Substitutions in a minibinder against a DUF2153 domain-containing protein from Candidatus Bathyarchaeota archaeon

Target sequence: MWDLMTFYRYVDYLLKERKNLEEKLKTMSKAEMIRFGRQLIATYQQSLKGFDEWFTNYGIMEKMEPELVRDIVLNLMNIGFELLRYDRDVTMMWLEREQKELKRKKEEEERKRQTSII

Starting binder: SKKEKKEMIKETIRIIQYLLEEKDEKKEELEEVPDDNDEEDEEVFREIYIIQVEIIELAQLLISVILSS

Predicted starting complex, target first:
């Protein structure tokens, strides 16, 4: 159960944990960060499932102002869209860098073979 | 109370929207990082992931407030 004081203390706690999370992520490779991001998406999907069951089963439209329900739904949808879009962007960047690194190593091996002949 | 619940919902939405804007600003920073600066690039990516964790935790808080009596 939430009251305003407990709510604001919890919000403050969540935002202050930024440093601890930063230290945790510093130990991750890019592959590990991508996997972490996909775990975030999965965690969010589970949260949405609980909301969807509540929304469907309890007739929220009868209990809450339509404008507030709209704001809730739009924000939950925007979060989902942003998580998916970001995962795609990071994955594409990682693949591009991997391809550039492979090309650079291939060119370096060609130079070494040509130098050893000459 | 019902008034307090509405206030908590609206405040959580406000903070989520602020964090979404902060995330967009960090994405713009990422586009400005030189290709040969892998360290700064990784730092900005890490910062965006941090913001995403905060957004998810606040979305979970939002749902918890909605479900509370």
């Amino acid at each position: 159960m939430w009251d305003l004081m407990t709510f604001y203390r919890y919000v403050d706690y969540l935002l202050k944990e930024r440093k601890n999370l930063e230290e945790k992520l510093k130990t991750m490779s890019k592959a590990e960060m991508i996997r972490f991001g996909r775990q975030l998406i999965a965690t969010y999907q589970q949260s949405l499932k609980g909301f969807d069951e509540w929304f469907t089963n309890y007739g929220i439209m009868e209990k809450m102002e339509p404008e507030l329900v709209r704001d809730i739904v739009l924000n939950l949808m925007n979060i989902g869209f942003e998580l998916l879009r970001y995962d795609r962007d990071v994955t594409m960047m990682w693949l591009e860098r991997e391809q550039k690194e492979l090309k650079r190593k291939k060119e370096e091996e060609e130079r070494k073979r040509q130098t050893s002949i000459i | 109370s019902k008034k307090e619940k509405k206030e908590m919902i609206k405040e959580t939405i406000r903070i989520i929207q602020y964090l979404l804007e902060e995330k967009d600003e960090k994405k713009e920073e990422l586009e400005e990082v030189p290709d040969d600066n892998d360290e700064e690039d990784e730092e900005v990516f890490r910062e965006i992931y941090i913001i995403q964790v905060e957004i998810i935790e606040l979305a979970q808080l939002l749902i918890s407030v909605i479900l509370s009596s």

All structures and binding outcomes here were computed predictions, not measurements.

Mutant 1. K23I+D41E+I48Y was made on the starting design, the initial template. Binder Lys23 and Asp41 had formed salt bridges with target Glu82 and Arg97, and Ile48 had touched target Tyr86. Introduced into this binder, the substitutions were a neutral change for predicted binding. Glu41 kept its bridge. Ile23 lost its polar bonds to Glu82 while Tyr48 gained one, perhaps an even trade.

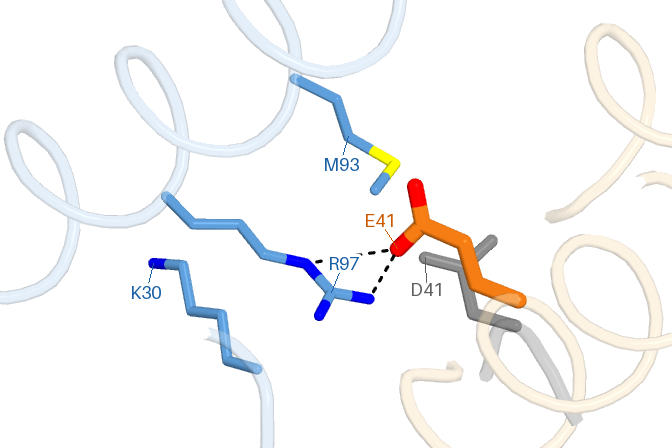
D41E with target Lys30, Met93 and Arg97 (old side chain gray, new orange, target residues blue). The close-ups each come from a single predicted structure, whose polar contacts are dashed; the description keeps to bonds found in a majority of the models.

Mutant 2. F45T+E54L+S64D altered the binder's second helix, where Phe45 had lain against target Tyr86, Val90 and Met93, Glu54 had paired with target Arg18, and Ser64 had hydrogen-bonded to target Trp2. The modelled complex seemed just as tightly bound. Thr45 moved to target Trp94, Leu54 packed against target Arg18 and Leu21, and Asp64 kept the hydrogen bond. New packing may have offset the losses.

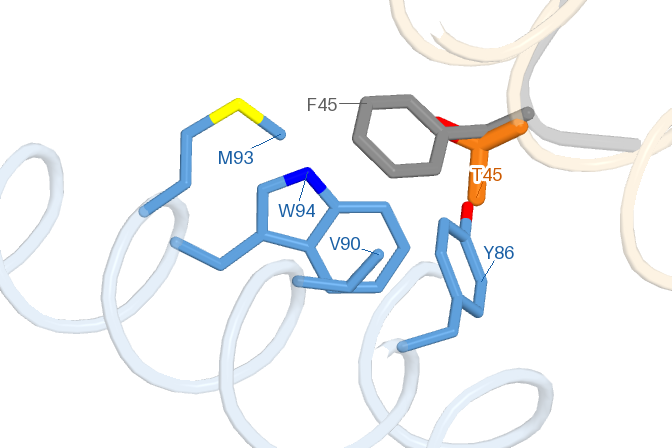
F45T with target Tyr86, Val90, Met93 and Trp94.

Mutant 3. In A59L+I66M+S69Y, binder Ala59 had contacted target Tyr44, Ile66 had met target Phe51, Trp54 and Ile72, and terminal Ser69 had grazed target Met1. Relative to the template, predicted complex formation seemed unaffected. Leu59 added target Leu76 and Ile79, and Tyr69 reached target Lys63 and Met64, but Met66 lost Phe51. The added bulk brought no evident net benefit.

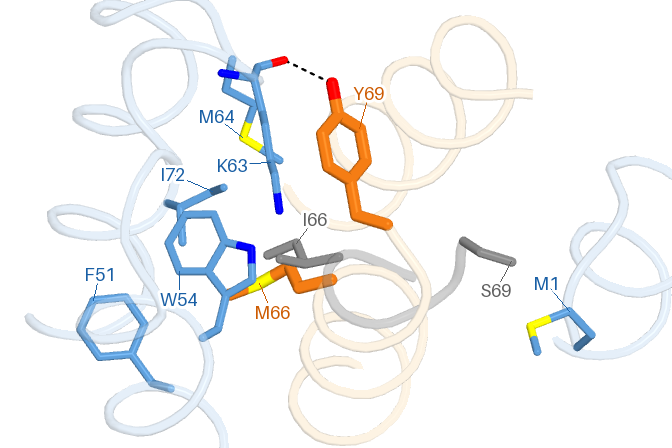
I66M and S69Y with target Phe51, Trp54, Lys63, Met64 and Ile72.

Mutant 4. L19V+L61K+S64A replaced binder Leu19, marginally near target Leu15 and Arg18; Leu61, set against target Trp2, Phe7 and Tyr10; and Ser64, bonded to Trp2. This mutant was dropped, as it was predicted to bind far worse. No reliable binding arrangement emerged. A lysine charge among aromatic rings was a plausible cause, though it was not tested alone.

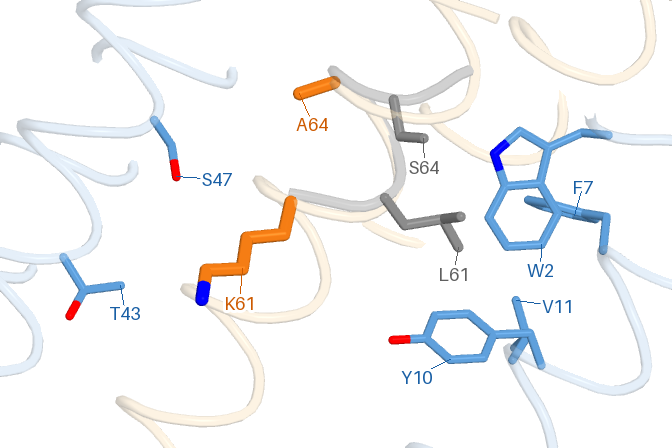
L61K and S64A laid onto the template's pose, with target Trp2, Phe7 and Tyr10.

Mutant 5. Before D38S+I48V+Y49H, binder loop residue Asp38 had paired with target Arg97, Ile48 had touched target Tyr86, and Tyr49 had contacted target Met33, Gly37 and Tyr86. Put simply, the binder was expected to stick just as before. Ser38 had no lasting partner, Val48 kept Tyr86, and His49 touched Met33 and hydrogen-bonded to Tyr86. The loop's salt bridge appeared dispensable.

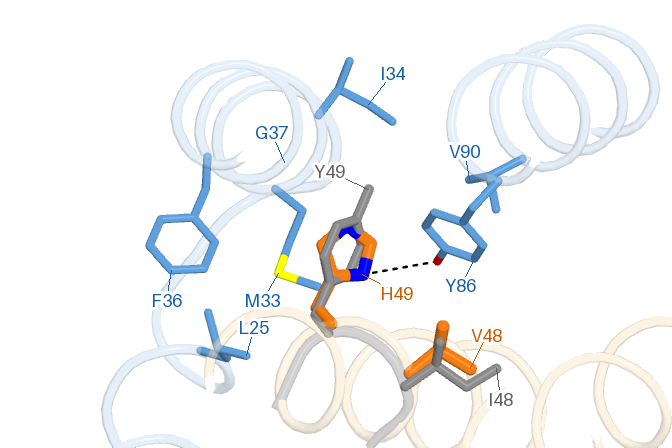
Y49H and I48V with target Met33, Gly37 and Tyr86.

Mutant 6. I13L+I16L+K27D altered the binder's first helix. Ile13 had rested on target Asp71 and Ile72, Ile16 on target Ile79, and Lys27 had sat near the like charge of target Arg85. The set was neutral for computed binding. Both leucines preserved the packing, with Leu13 adding target Asn75. Asp27 paired with Arg85 but approached target Glu82, probably exchanging one repulsion for another.

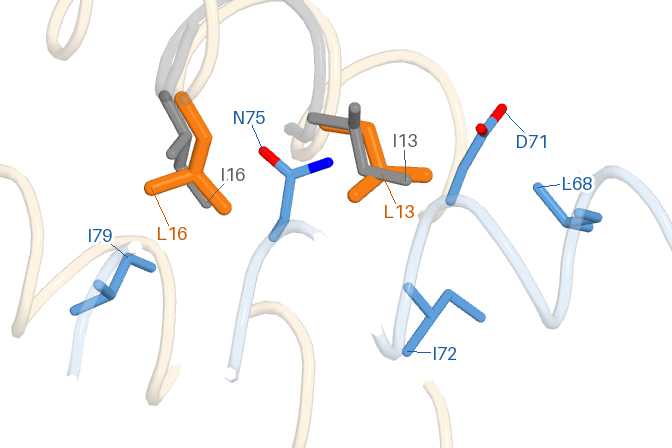
I13L and I16L with target Asp71, Ile72, Asn75 and Ile79.

Mutant 7. M8W+I55F+Q60Y replaced binder Met8, nestled against target Trp2, Leu4 and Phe7; Ile55, against target Ile79; and Gln60, hydrogen-bonded to target Ser47. The predicted complex seemed far more loosely bound. Trp8 lost Leu4 while reaching target Asp3 and Thr6, and Phe55 and Tyr60 only skimmed their partners. The large rings probably fitted poorly, but their separate effects were unresolved.

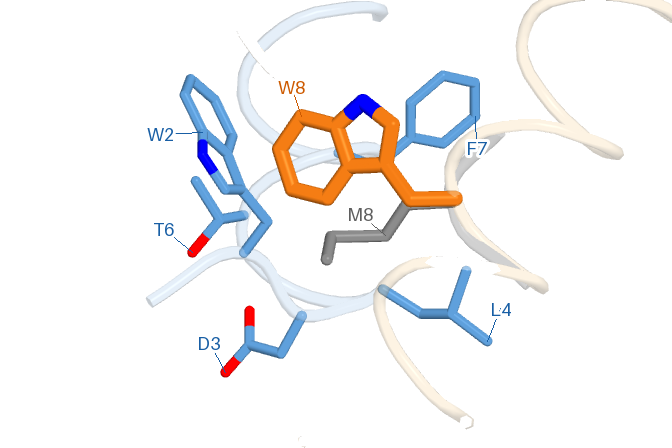
M8W with target Trp2, Asp3, Leu4, Thr6 and Phe7.

Mutant 8. L58F changed a second-helix binder leucine that had scarcely reached target Val11 and Leu14. Relative to the template, it was predicted to favor complex formation. Phe58 packed against target Val11, Leu14 and Leu15, and binder Ile15 also met Val11. The larger ring apparently filled hydrophobic space that leucine had left open. This became the template.

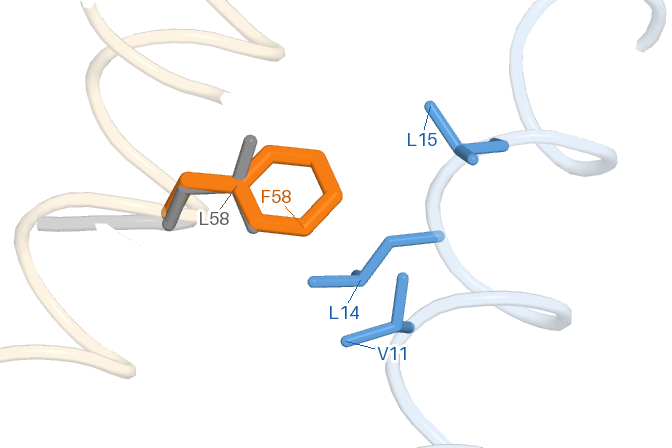
L58F with target Val11, Leu14 and Leu15.

Mutant 9. Y49F removed the hydroxyl from binder Tyr49, which had lain against target Met33, Gly37 and Tyr86. The prediction was no gain, no loss. Phe49 kept those partners and added target Leu25 and Phe36, while binder Gln60 lost its bond to target Ser47. The hydroxyl seemed unnecessary.

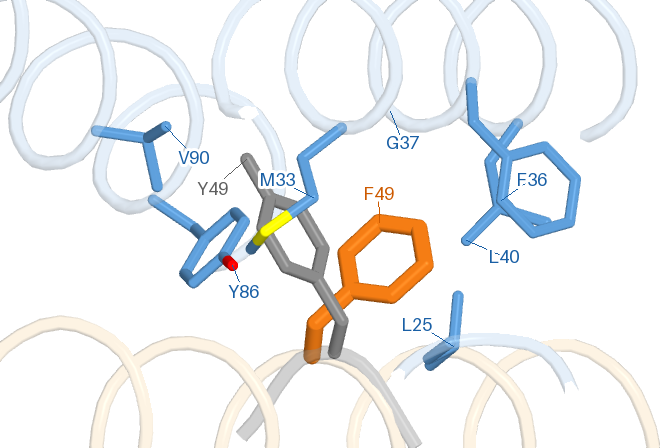
Y49F with target Leu25, Met33, Phe36, Gly37 and Tyr86.

Mutant 10. In K23Y+A59S+S64W, binder Lys23 had contacted target Tyr86 and the Glu82 backbone, Ala59 had touched target Tyr44, and Ser64 had bonded to target Trp2. Put simply, the modelled binder stuck as tightly as before. Tyr23 and Ser59 kept their partners, while Trp64 packed against target Trp2 and Tyr10, perhaps compensating for the lost hydrogen bond.

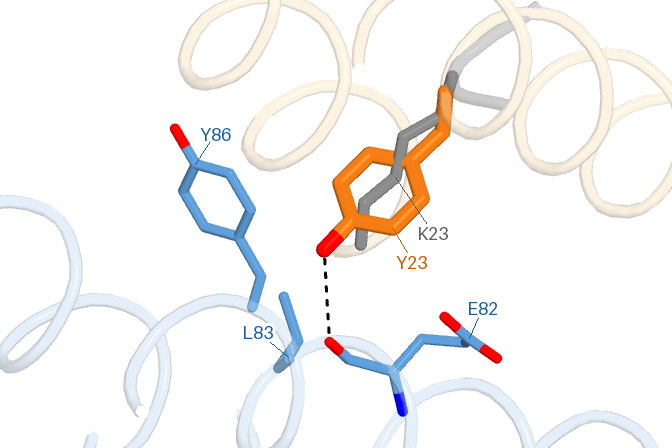
K23Y with target Glu82, Leu83 and Tyr86.

Mutant 11. E7R+K23R+L61A replaced binder Glu7, which had contacted target Leu4 and Tyr8; Lys23, beside target Glu82 and Tyr86; and Leu61, against target Trp2, Phe7 and Tyr10. Together they were a setback for predicted binding. Arg7 kept its contacts, and Arg23 paired with Glu82 but neared positively charged target Arg85. Ala61 retained only Tyr10. Lost packing at position 61 would fit mutant 4 too, though neither isolated it.

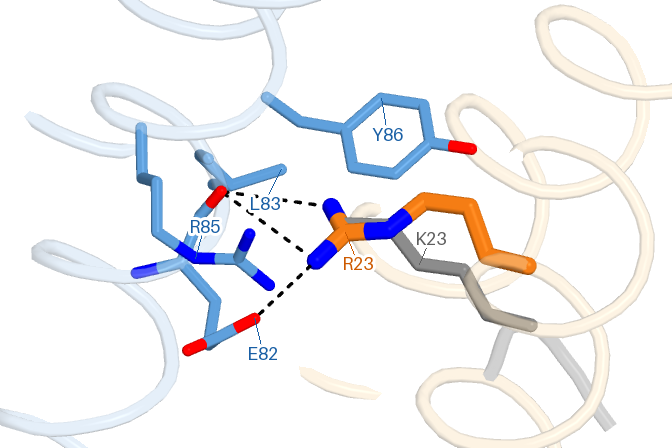
K23R with target Glu82, Leu83, Arg85 and Tyr86.

Mutant 12. I13V shortened binder Ile13, which had packed against target Asp71 and Ile72. With it, the computed complex seemed more loosely bound. Val13 lost both partners and only brushed target Asn75. Valine was probably too short to span a gap that isoleucine and leucine could bridge.

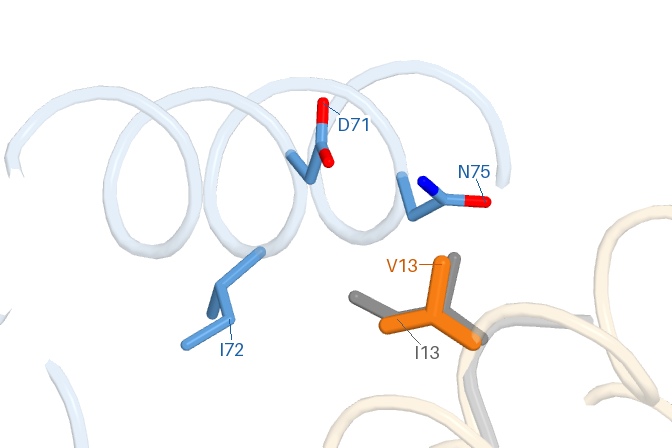
I13V with target Asp71, Ile72 and Asn75.

Mutant 13. L67F changed binder Leu67, which had touched target Gly50 and Trp54 from the end of the second helix. Predicted complex formation seemed unaffected relative to the template. Phe67 met target Phe51, Trp54 and Ile60, suggesting that this site had room for a ring but was already adequately served by leucine.

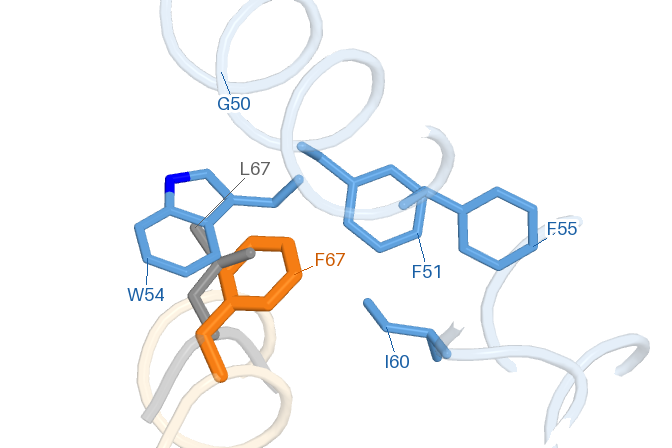
L67F with target Gly50, Phe51, Trp54 and Ile60.

Mutant 14. D24I+K27W+D38Y removed three binder charges: Asp24 near target Glu82, Lys27 paired with Glu82 but close to target Arg85, and Asp38 paired with target Arg97. Modelled binding showed neither gain nor loss. Trp27 packed against target Glu82, Leu83 and Tyr86, while Ile24 and Tyr38 made little contact. The binder also shifted on the target, obscuring the individual effects.

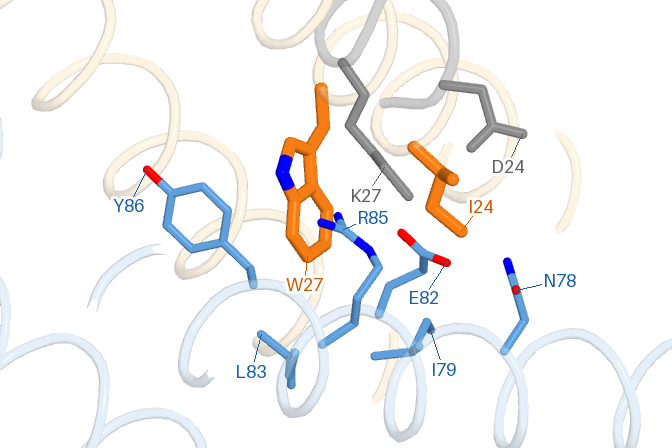
K27W and D24I, with the old binder laid onto the new pose, near target Glu82, Leu83 and Tyr86.

Mutant 15. I13Y put an aromatic ring in place of binder Ile13, the neighbor of target Asp71 and Ile72. Put simply, the binder was predicted to stick far less tightly. Tyr13 touched target Asp71 and Asn75 but lost Ile72, and binder Gln60 lost its bond to target Ser47. Like valine, tyrosine missed Ile72, suggesting that the site needed a medium-sized aliphatic side chain.

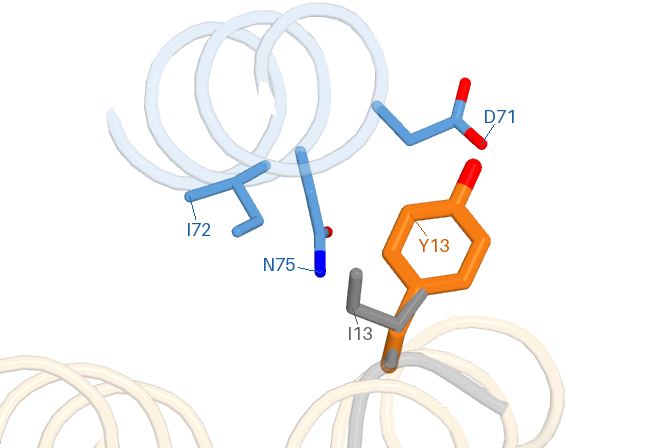
I13Y with target Asp71, Ile72 and Asn75.

Mutant 16. M8F replaced first-helix binder Met8, which had fitted against target Trp2, Leu4 and Phe7. It was a setback for computed binding. Phe8 exchanged Leu4 for target Asp3, and nearby binder Glu4, Glu7 and Glu11 lost contacts with target Leu4 or Tyr8. As with tryptophan, a rigid ring probably could not follow this surface as flexible methionine did.

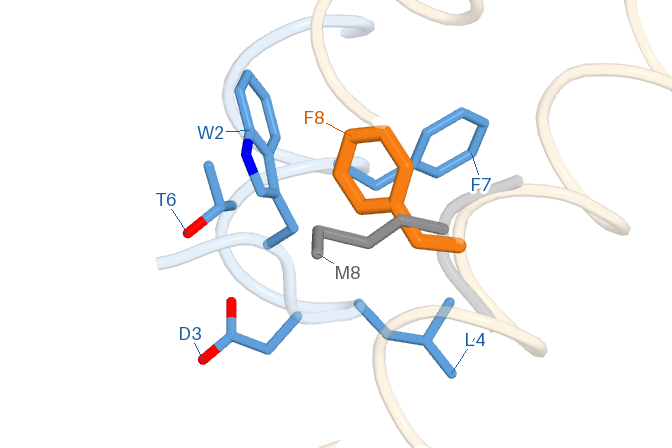
M8F with target Trp2, Asp3, Leu4 and Phe7.

Mutant 17. In D38S+I56V+I66T, binder Asp38 had paired with target Arg97, Ile56 had contacted target Leu40, Tyr44 and Leu83, and Ile66 had touched target Trp54 and Ile72. The predicted complex seemed more tightly bound, and this became the template. Ser38 had no stable partner, Val56 lost Leu83, and Thr66 exchanged Trp54 for target Phe51. Smaller side chains may have eased the fit, but the contacts did not clearly explain the gain, and no substitution was isolated.

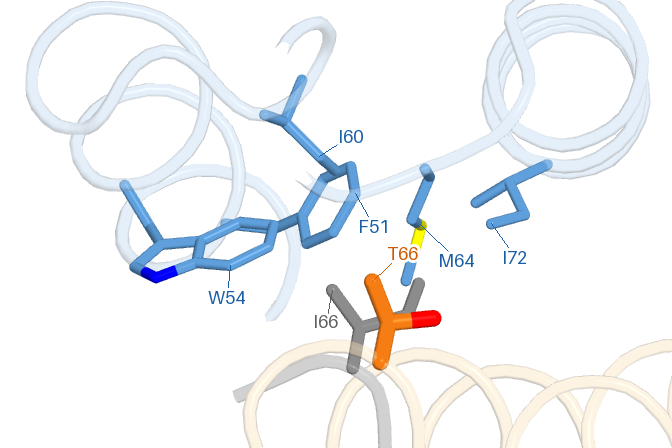
I66T with target Phe51, Trp54 and Ile72.

Mutant 18. E4A+D36L+V53A replaced binder Glu4, beside target Leu4; Asp36, a loop residue without a steady partner; and Val53, against target Leu21 and Phe36. Relative to the template, predicted complex formation seemed unchanged. Both alanines kept their partners, with Ala53 adding target Leu40. Leu36 reached target Lys30 and Arg97, but binder Asp41 lost its bridge to Arg97, possibly cancelling any benefit.

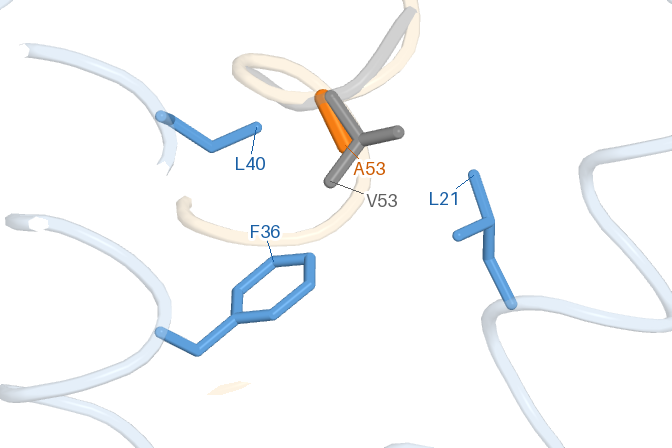
V53A with target Leu21, Phe36 and Leu40.

The best design was mutant 17, which carried D38S+I56V+L58F+I66T and was predicted to bind better than the start, with a confidently modelled interface.

Final binder: SKKEKKEMIKETIRIIQYLLEEKDEKKEELEEVPDDNSEEDEEVFREIYIIQVEIVEFAQLLISVTLSS

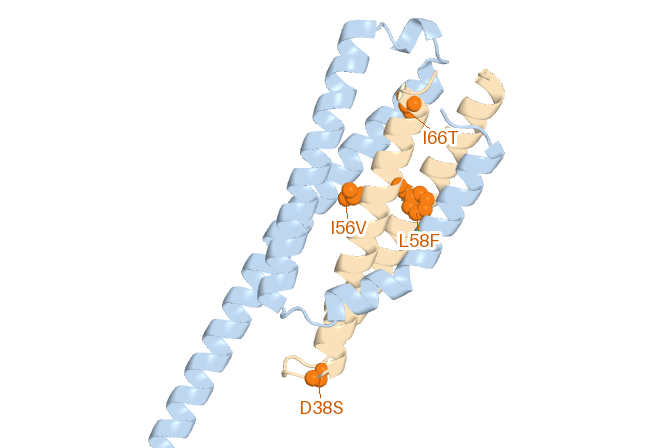
The whole final complex, with the target pale blue, the binder pale orange and side chains differing from the start as orange spheres.

Overall, the predictions favored hydrophobic side chains sized to each patch of the target's helices. The clearest preferences were for phenylalanine at binder position 58, covering target Val11, Leu14 and Leu15; isoleucine or leucine at 13, reaching target Ile72; and methionine at 8, against target Trp2, Leu4 and Phe7. Leucine at 61, among the target's aromatic residues, also seemed important. Binder Val56, against target Leu40 and Tyr44, and Thr66, against target Phe51 and Ile72, were favored only as a set with Ser38.

Binder position 49 accepted several ring types near target Met33 and Tyr86, and 67 accepted leucine or phenylalanine against target Trp54. Individual salt bridges to target Arg18, Glu82 and Arg97 appeared replaceable. The predictions argued against aromatic rings at binder position 8, valine or tyrosine at 13 and, less certainly, lysine or alanine at 61.